# Reshaping a minibinder's interface with a HAD family phosphatase

The target, a HAD family phosphatase from Planctomycetota: MQQGDDRKPVNPQPMKVICFDFGGVLVRICRSWEEACAKAGIDSEQLGLPAVDMLVASGHAARFQRGEIPFDDFIQNEVERLENRFTPEQLRAIHASWLIEEVGEMTPLIMRLNALGLITASLSNTDPEHWKSLSEMSVIRALQIPGLSFEYGLLKPDPAIYHEAESRFNASGSSILFFDDLPENIEGAVRCGWNAVLIDPLQPAVAQVERGLEAFGIEI

The starting binder, a minibinder of 85 residues: MRNRENLTPAERQQARKEYTLLNVETIFLFEELRAEIESGDPDEERIEELREEIREKRAELDEYVDALGGVGNHKQIFAPYISLL

Folding the sequences together gives this model.
């Protein structure tokens, strides 16, 4: 009888791809509309709307993140949805302010993963306007395959985006380790056969990623 | 499987997937509990059902962490919600 009795269960595949979300993992982002307004220098008392309405994701944002509409159309649609309480210029500024800064400590971690022969990738719900800033960040430039929702035409946690990512990464889900701070995105990944670690965005990302890598047998 | 002390590599990977899904499910239950407590018409029976289910899942998560060598982050993740119990 040979080692590794293959009458099932299935033997795990070695990790091939380490995949990261951007916001909350590689990039610090605002955590509220009020914070984004304040960073943009806009008085959030202009709202006049219940805070709940500002927290509801709009279909316009989803279309923008799927690459279905340009930035100008997204902004105009949001002006109308928010009942003209903000000018287009204010909404553009708020959108830009959402990105705070890269998690710089992740850059050398990603470079070490690259040196180990692993494929480093991302899978992000993002838009072409934010990508202008994101693509200039050292932590993002260190990635081998930036997976972007607006290029794939799909959003996490839709199962289709994980399947698209597998094709783009040339890897099966069982060989992918995914880090994301949103529970629904983690659930979507695991249900598609990926390995995944939920990140707490209120704690330092580097230590959590290092622990996740160690848990899956990756020494850096 | 949760009570096994020496998992094969395949069993360990499966247990980590199960832990991850249970962790996420428990977060969703905490969110549902918070929404019910903060509603304009809280259902006390539903609240207690959610609390009991969450306690059971937290105990199960602890068992997974023990089987997986002490590695898991659910206690850190749940800290902001604990006052709801």
């Amino acid at each position: 009888m040979q080692q590794g009795d293959d009458r099932k269960p299935v033997n795990p595949q070695p990790m091939k791809v380490i995949c990261f979300d951007f916001g909350g993992v590689l990039v610090r982002i605002c955590r509220s509309w009020e914070e984004a307004c304040a960073k943009a220098g806009i008085d959030s008392e202009q709202l006049g709307l219940p805070a709940v309405d500002m927290l509801v994701a709009s279909g316009h944002a989803a279309r923008f993140q799927r690459g279905e509409i340009p930035f100008d159309d997204f902004i105009q649609n949001e002006v109308e949805r928010l009942e003209n309480r903000f000018t287009p210029e204010q909404l553009r500024a708020i959108h830009a302010s959402w990105l705070i800064e890269e998690v710089g400590e992740m850059t050398p971690l990603i470079m070490r993963l690259n040196a180990l022969g692993l494929i480093t990738a991302s899978l992000s719900n993002t838009d072409p306007e934010h990508w202008k800033s994101l693509s200039e960040m050292s932590v993002i430039r260190a990635l081998q395959i930036p997976g972007l929702s607006f290029e794939y035409g799909l959003l996490k946690p839709d199962p289709a985006i994980y399947h698209e990512a597998e094709s783009r990464f040339n890897a099966s889900g069982s060989s992918i380790l995914f880090f994301d701070d949103l529970p629904e995105n983690i659930e979507g990944a695991v249900r598609c056969g990926w390995n995944a670690v939920l990140i707490d965005p209120l704690q330092p990302a580097v230590a959590q990623v290092e622990r996740g890598l160690e848990a899956f047998g990756i020494e850096i | 499987m949760r009570n096994r002390e020496n998992l094969t590599p395949a069993e360990r990977q499966q247990a980590r997937k199960e832990y991850t899904l249970l962790n996420v499910e428990t977060i969703f239950l905490f969110e549902e509990l918070r929404a019910e407590i903060e509603s304009g018409d809280p259902d006390e029976e539903r609240i207690e059902e959610l609390r009991e289910e969450i306690r059971e899942k937290r105990a199960e998560l602890d068992e997974y962490v023990d089987a997986l060598g002490g590695v898991g982050n659910h206690k850190q993740i749940f800290a902001p919600y604990i006052s709801l119990l």

The binder's helix 2 lies across a target helix bearing Pro183, Glu184, Ile186, Glu187 and Val190. It also reaches the target's Asn195 and Ala196 in a strand, Ala215 and Phe216 in another helix, and a loop around Pro9. The binder's helix 4 and nearby Asn73 meet the target around Leu198, Asp200 and Gln203.

Every structure and binding change here is computed, and none has been checked by experiment. Each design makes its swaps in the working design, the best so far, and is compared with it.

## Helix 4 and the middle of helix 2

On the matter of p.Gln76Asn, in helix 4, predicted binding suffers badly. The binder's Gln76 rests against the target's Gln203, whereas the asparagine design has no reliable placement on the target. The amide is retained on a side chain one carbon shorter, so reach may matter here.

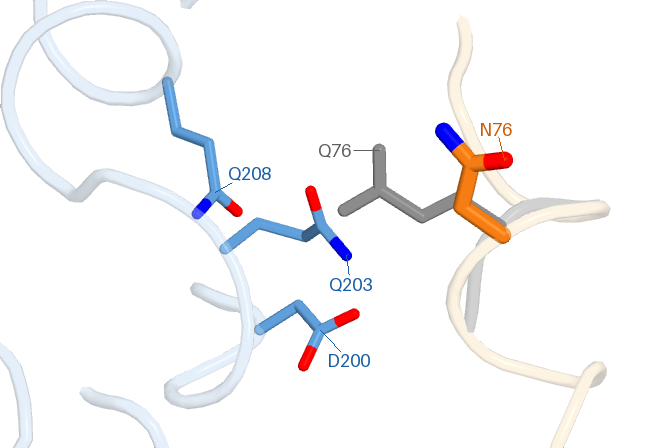
The p.Gln76Asn variant laid onto the earlier pose near target Asp200, Gln203 and Gln208, with the old side chain gray, the new one orange and target residues blue. Dashes in these pictures mark polar contacts in a single prediction; a bond that most other predictions lack is treated as absent in the text.

The computed affinity of a design combining p.Lys17Leu and p.Gln76Arg comes out far behind. In helix 2, Lys17 lies against the target's Val190 and hydrogen-bonds to the backbone of Gly193, a bond that leucine's side chain cannot make. Arginine, meanwhile, adds a positive charge to helix 4. No trustworthy complex emerges, and this design alone cannot divide the blame.

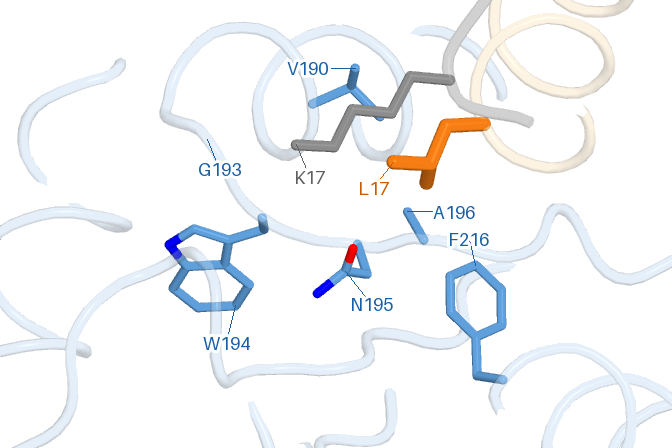
The p.Lys17Leu swap beside target Val190, Gly193 and Asn195.

Note: p.Arg16Glu is expected to leave the complex about as stable as before. Arg16, in helix 2, touches the target's Ala215 and Phe216, and glutamate keeps only the Phe216 contact. Since reversing the charge matters so little, this position probably does not rely on an electrostatic partner. Arg16 stays for now.

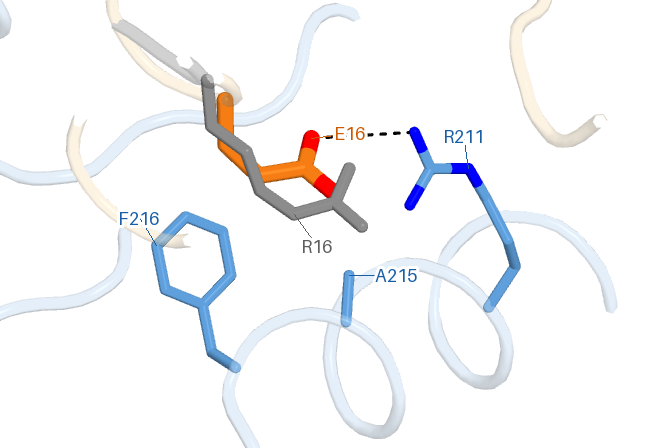
The p.Arg16Glu swap with target Arg211, Ala215 and Phe216.

With p.Leu21Phe, modelled binding drops sharply. Leu21 sits in the middle of helix 2, against the target's Glu187 and Val190, and the phenylalanine design finds no convincing pose. Both residues are hydrophobic, so shape is the likelier problem: a rigid ring may not fit where the two helices meet.

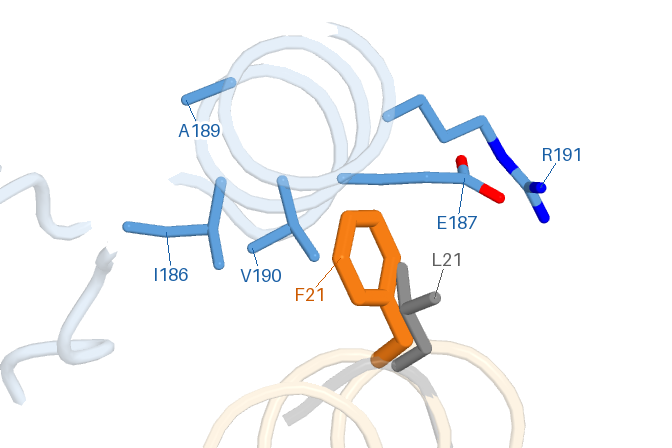
The p.Leu21Phe variant laid onto the earlier pose, near target Glu187, Val190 and Arg191.

## Positions 76, 17 and 73

The predicted affinity of the p.Gln76Lys variant falls behind that of the working design. In place of glutamine's contact with the target's Gln203, lysine brings a positive charge close to the target's Arg211. The binder's Ile77 also loses touch with Asp200. Repulsion between like charges is a plausible cause.

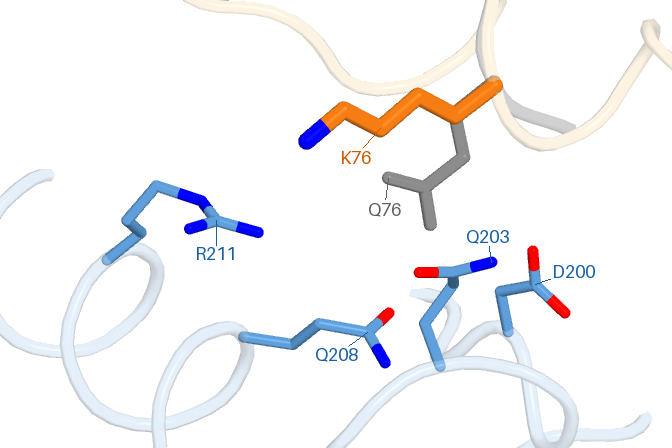
The p.Gln76Lys swap among target Asp200, Gln203, Gln208 and Arg211.

The swap p.Lys17Glu is expected to leave the strength of the complex essentially unchanged. Glutamate still leans on the target's Val190 but gives up the hydrogen bond to Gly193. Elsewhere, the binder's Thr20 loses its bond to the Ala196 backbone, while Gln76 gains one to Arg211. The Gly193 bond therefore seems dispensable, or at least replaceable, and its loss is a poor explanation for the earlier Leu17 design. Lys17 is retained.

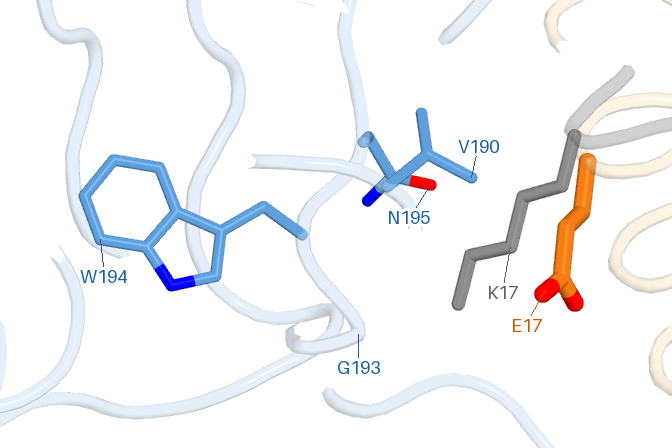
The p.Lys17Glu swap near target Val190, Gly193 and Trp194.

As for p.Gln76Arg on its own, computed binding suffers. Like lysine, arginine trades the Gln203 contact for a place near the target's Arg211, which strengthens the case for repulsion. The setback is smaller than with p.Lys17Leu alongside, suggesting that leucine adds a cost in that pairing.

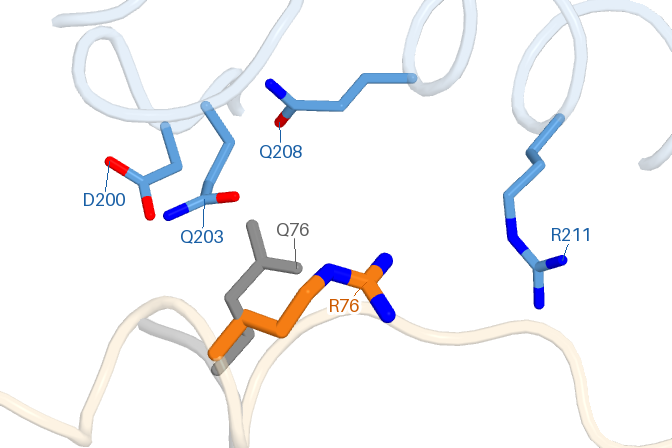
The p.Gln76Arg swap with target Gln203, Gln208 and Arg211.

Set against the working design, the p.Asn73Phe variant comes out behind in predicted affinity. Asn73, in a binder loop, hydrogen-bonds to the backbone of the target's Leu198. Phenylalanine instead settles against Val197 and Arg211, and Ile77 again lets go of Asp200. The new packing apparently does not repay the loss of a polar anchor on the target's strand.

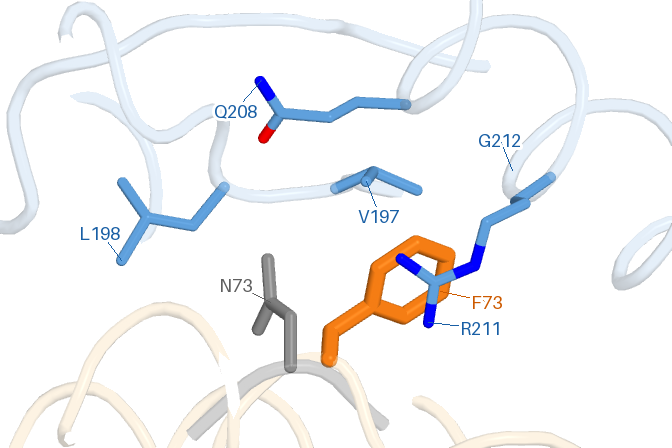
The p.Asn73Phe swap beside target Val197, Leu198 and Arg211.

## Position 28 and the face of helix 4

Note: p.Phe28Met is expected to weaken the complex severely. Phe28, toward the C-terminal end of helix 2, covers the target's Pro183 and Glu184, but with methionine the binder cannot be placed with confidence. Aromatic rings pack well against proline, and a flexible chain may be a poor substitute for that flat surface.

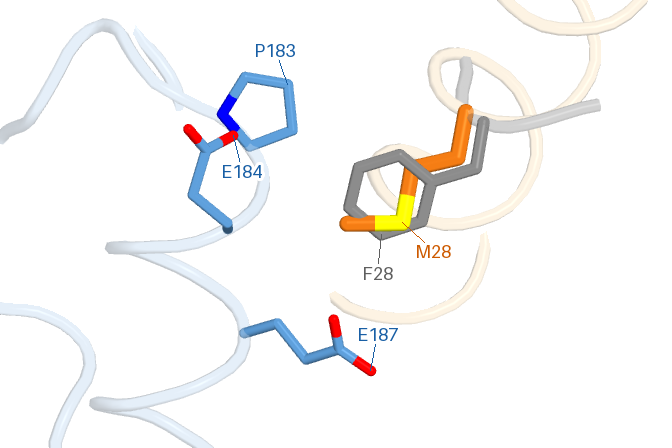
The p.Phe28Met swap near target Pro183, Glu184 and Glu187.

When p.Phe28Tyr and p.Gln76Glu are made together, predicted binding improves. Tyrosine keeps an aromatic ring, and its contacts shift from the target's Pro183 and Glu184 to Glu187, which it both touches and hydrogen-bonds. Glutamate replaces the Gln203 contact with a salt bridge to Arg211, offering glutamine's length with the charge opposite to lysine's and arginine's. Both changes make chemical sense, but neither is tested alone, so the credit belongs to the pair. Both enter the working design.

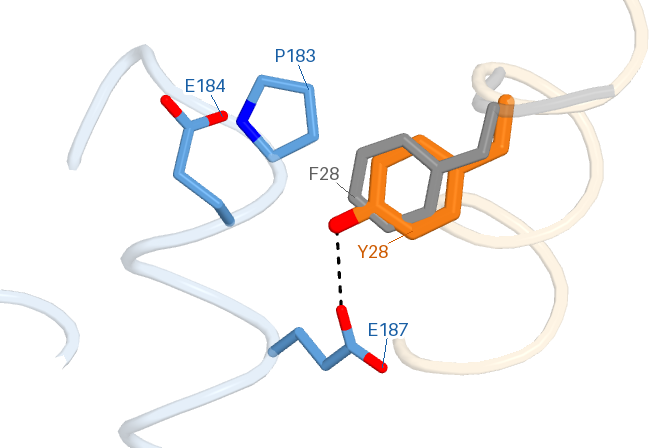
The p.Phe28Tyr swap with target Pro183, Glu184 and Glu187.

The modelled affinity of the p.Pro80Arg variant comes out ahead. Pro80, in helix 4, has no lasting contact with the target, whereas arginine forms a salt bridge with Asp200 as Ile77 releases that residue. The gain could come from positive charge near an acidic loop, or from removing proline, which lacks the backbone NH for a helical hydrogen bond. This swap is carried forward.

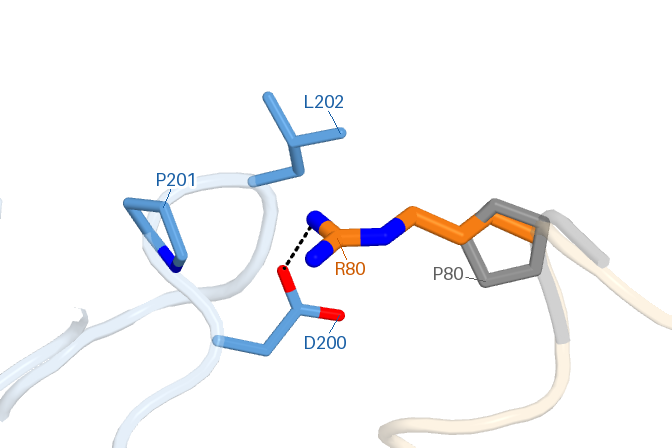
The p.Pro80Arg swap beside target Asp200, Pro201 and Leu202.

## Along helix 2 and back to position 80

The swap p.Gln14Glu is expected to make little difference to the complex. Gln14, early in helix 2, has no consistent partner, while glutamate touches the target's Pro9. The binder's Gln13 also regains a hydrogen bond to Asn195, and Arg16 a contact with Ala215, both seen in the starting design. Extra contacts evidently need not mean tighter predicted binding, and Gln14 stays.

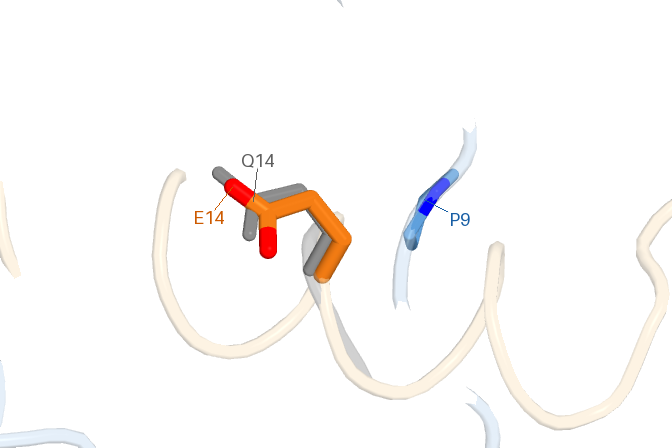
The p.Gln14Glu swap next to target Pro9.

On the matter of p.Arg16His, computed binding improves. Arginine and histidine both rest on the target's Phe216, so the contacts do not explain the gain. Losing the positive charge is unlikely to be the whole story, since glutamate made no difference earlier. Perhaps a compact ring suits the aromatic neighbor. His16 joins the working design.

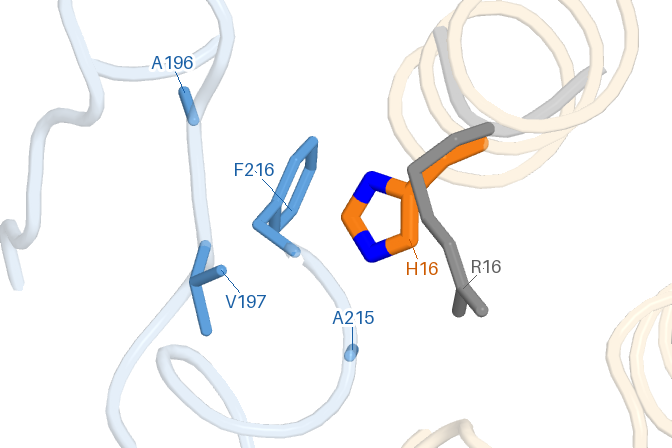
The p.Arg16His swap with target Val197, Ala215 and Phe216.

The predicted affinity of the p.Val24Leu variant lands far behind the working design's. Leucine meets the same target residues as valine, namely Pro183, Ile186 and Glu187, but one helical turn away the binder's Leu21 loses Glu187 and Arg191. The extra carbon may wedge the helices apart, echoing the result of enlarging position 21.

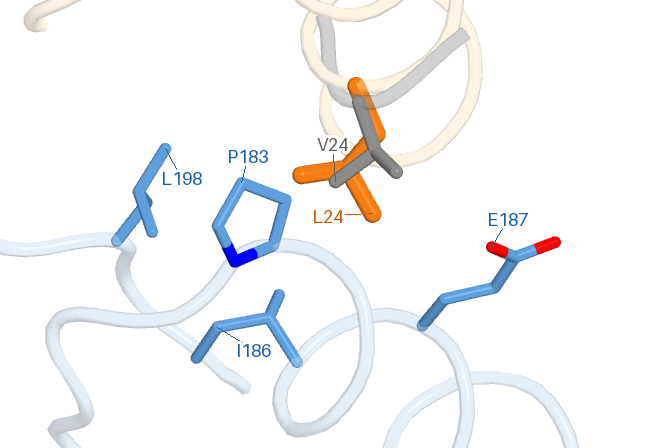
The p.Val24Leu swap against target Pro183, Ile186 and Glu187.

Note: p.Ala10Lys is expected to leave the complex much as it is. Ala10, near the start of helix 2, touches the target's Pro9, while lysine finds no regular partner. This peripheral contact seems to contribute little, and the swap is not kept.

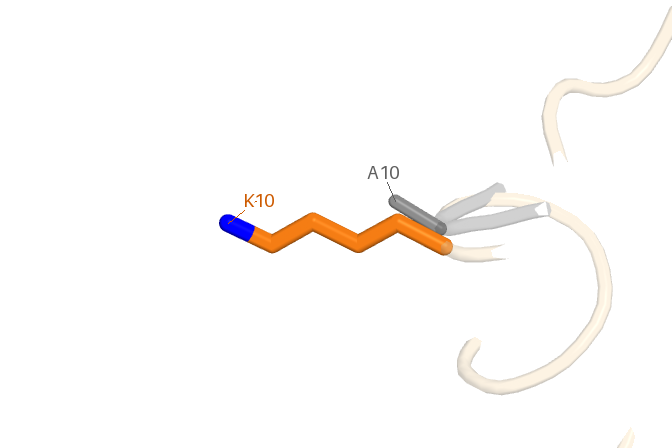
The p.Ala10Lys swap, with the old binder laid onto the new pose and no target residue close enough to be drawn.

With p.Arg80Lys, modelled binding is about the same. Arg80 pairs with the target's Asp200 and lies against Leu202, yet lysine holds neither contact steadily. That argues against the salt bridge as the main source of the earlier gain. What the two residues share, a positive charge and a backbone better suited to a helix than proline's, may matter more. Arg80 remains.

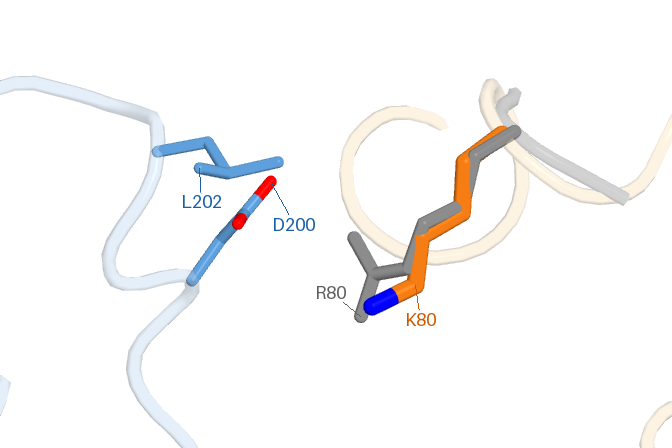
The p.Arg80Lys swap near target Asp200 and Leu202.

## The whole interface

The best design overall carries p.Arg16His, p.Phe28Tyr, p.Gln76Glu and p.Pro80Arg: MRNRENLTPAERQQAHKEYTLLNVETIYLFEELRAEIESGDPDEERIEELREEIREKRAELDEYVDALGGVGNHKEIFARYISLL

It is predicted to bind far better than the starting binder, and its interface is modelled with confidence. In this model, Tyr28 touches the target's Pro183 and hydrogen-bonds to Glu187. The salt bridge between Glu76 and Arg211 does not appear among the steady contacts, so it is less certain.

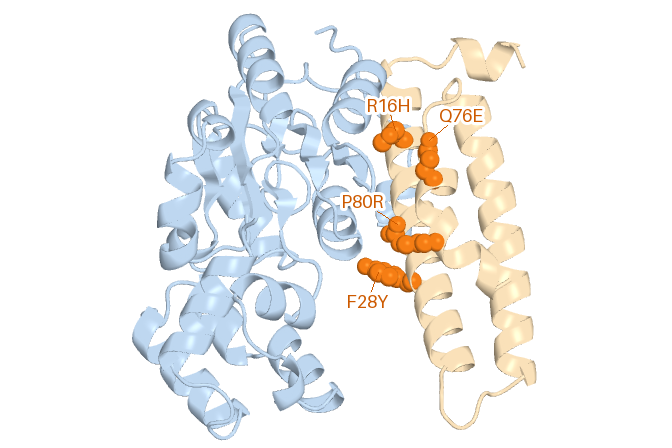
The final complex, with the target pale blue, the binder pale orange and the side chains that differ from the start as orange spheres.

For this target, the predictions favor a close fit between the binder's helix 2 and the target helix running through Pro183 and Val190. Leu21 and Val24 appear to carry that fit, and the larger side chains tried at both positions are best avoided. Position 28 favors an aromatic ring over methionine, and position 16 favors histidine beside the target's Phe216. Binder positions 10, 14 and 17 tolerate the charged swaps tried, though leucine at 17 remains suspect.

On the other side of the site, the predictions favor keeping the binder's Asn73 to hydrogen-bond with the target backbone. Position 76 appears to need glutamine's length and no positive charge near the target's Arg211, with glutamate favored in combination with Tyr28. At position 80, near the target's Asp200, they favor arginine or lysine in place of proline.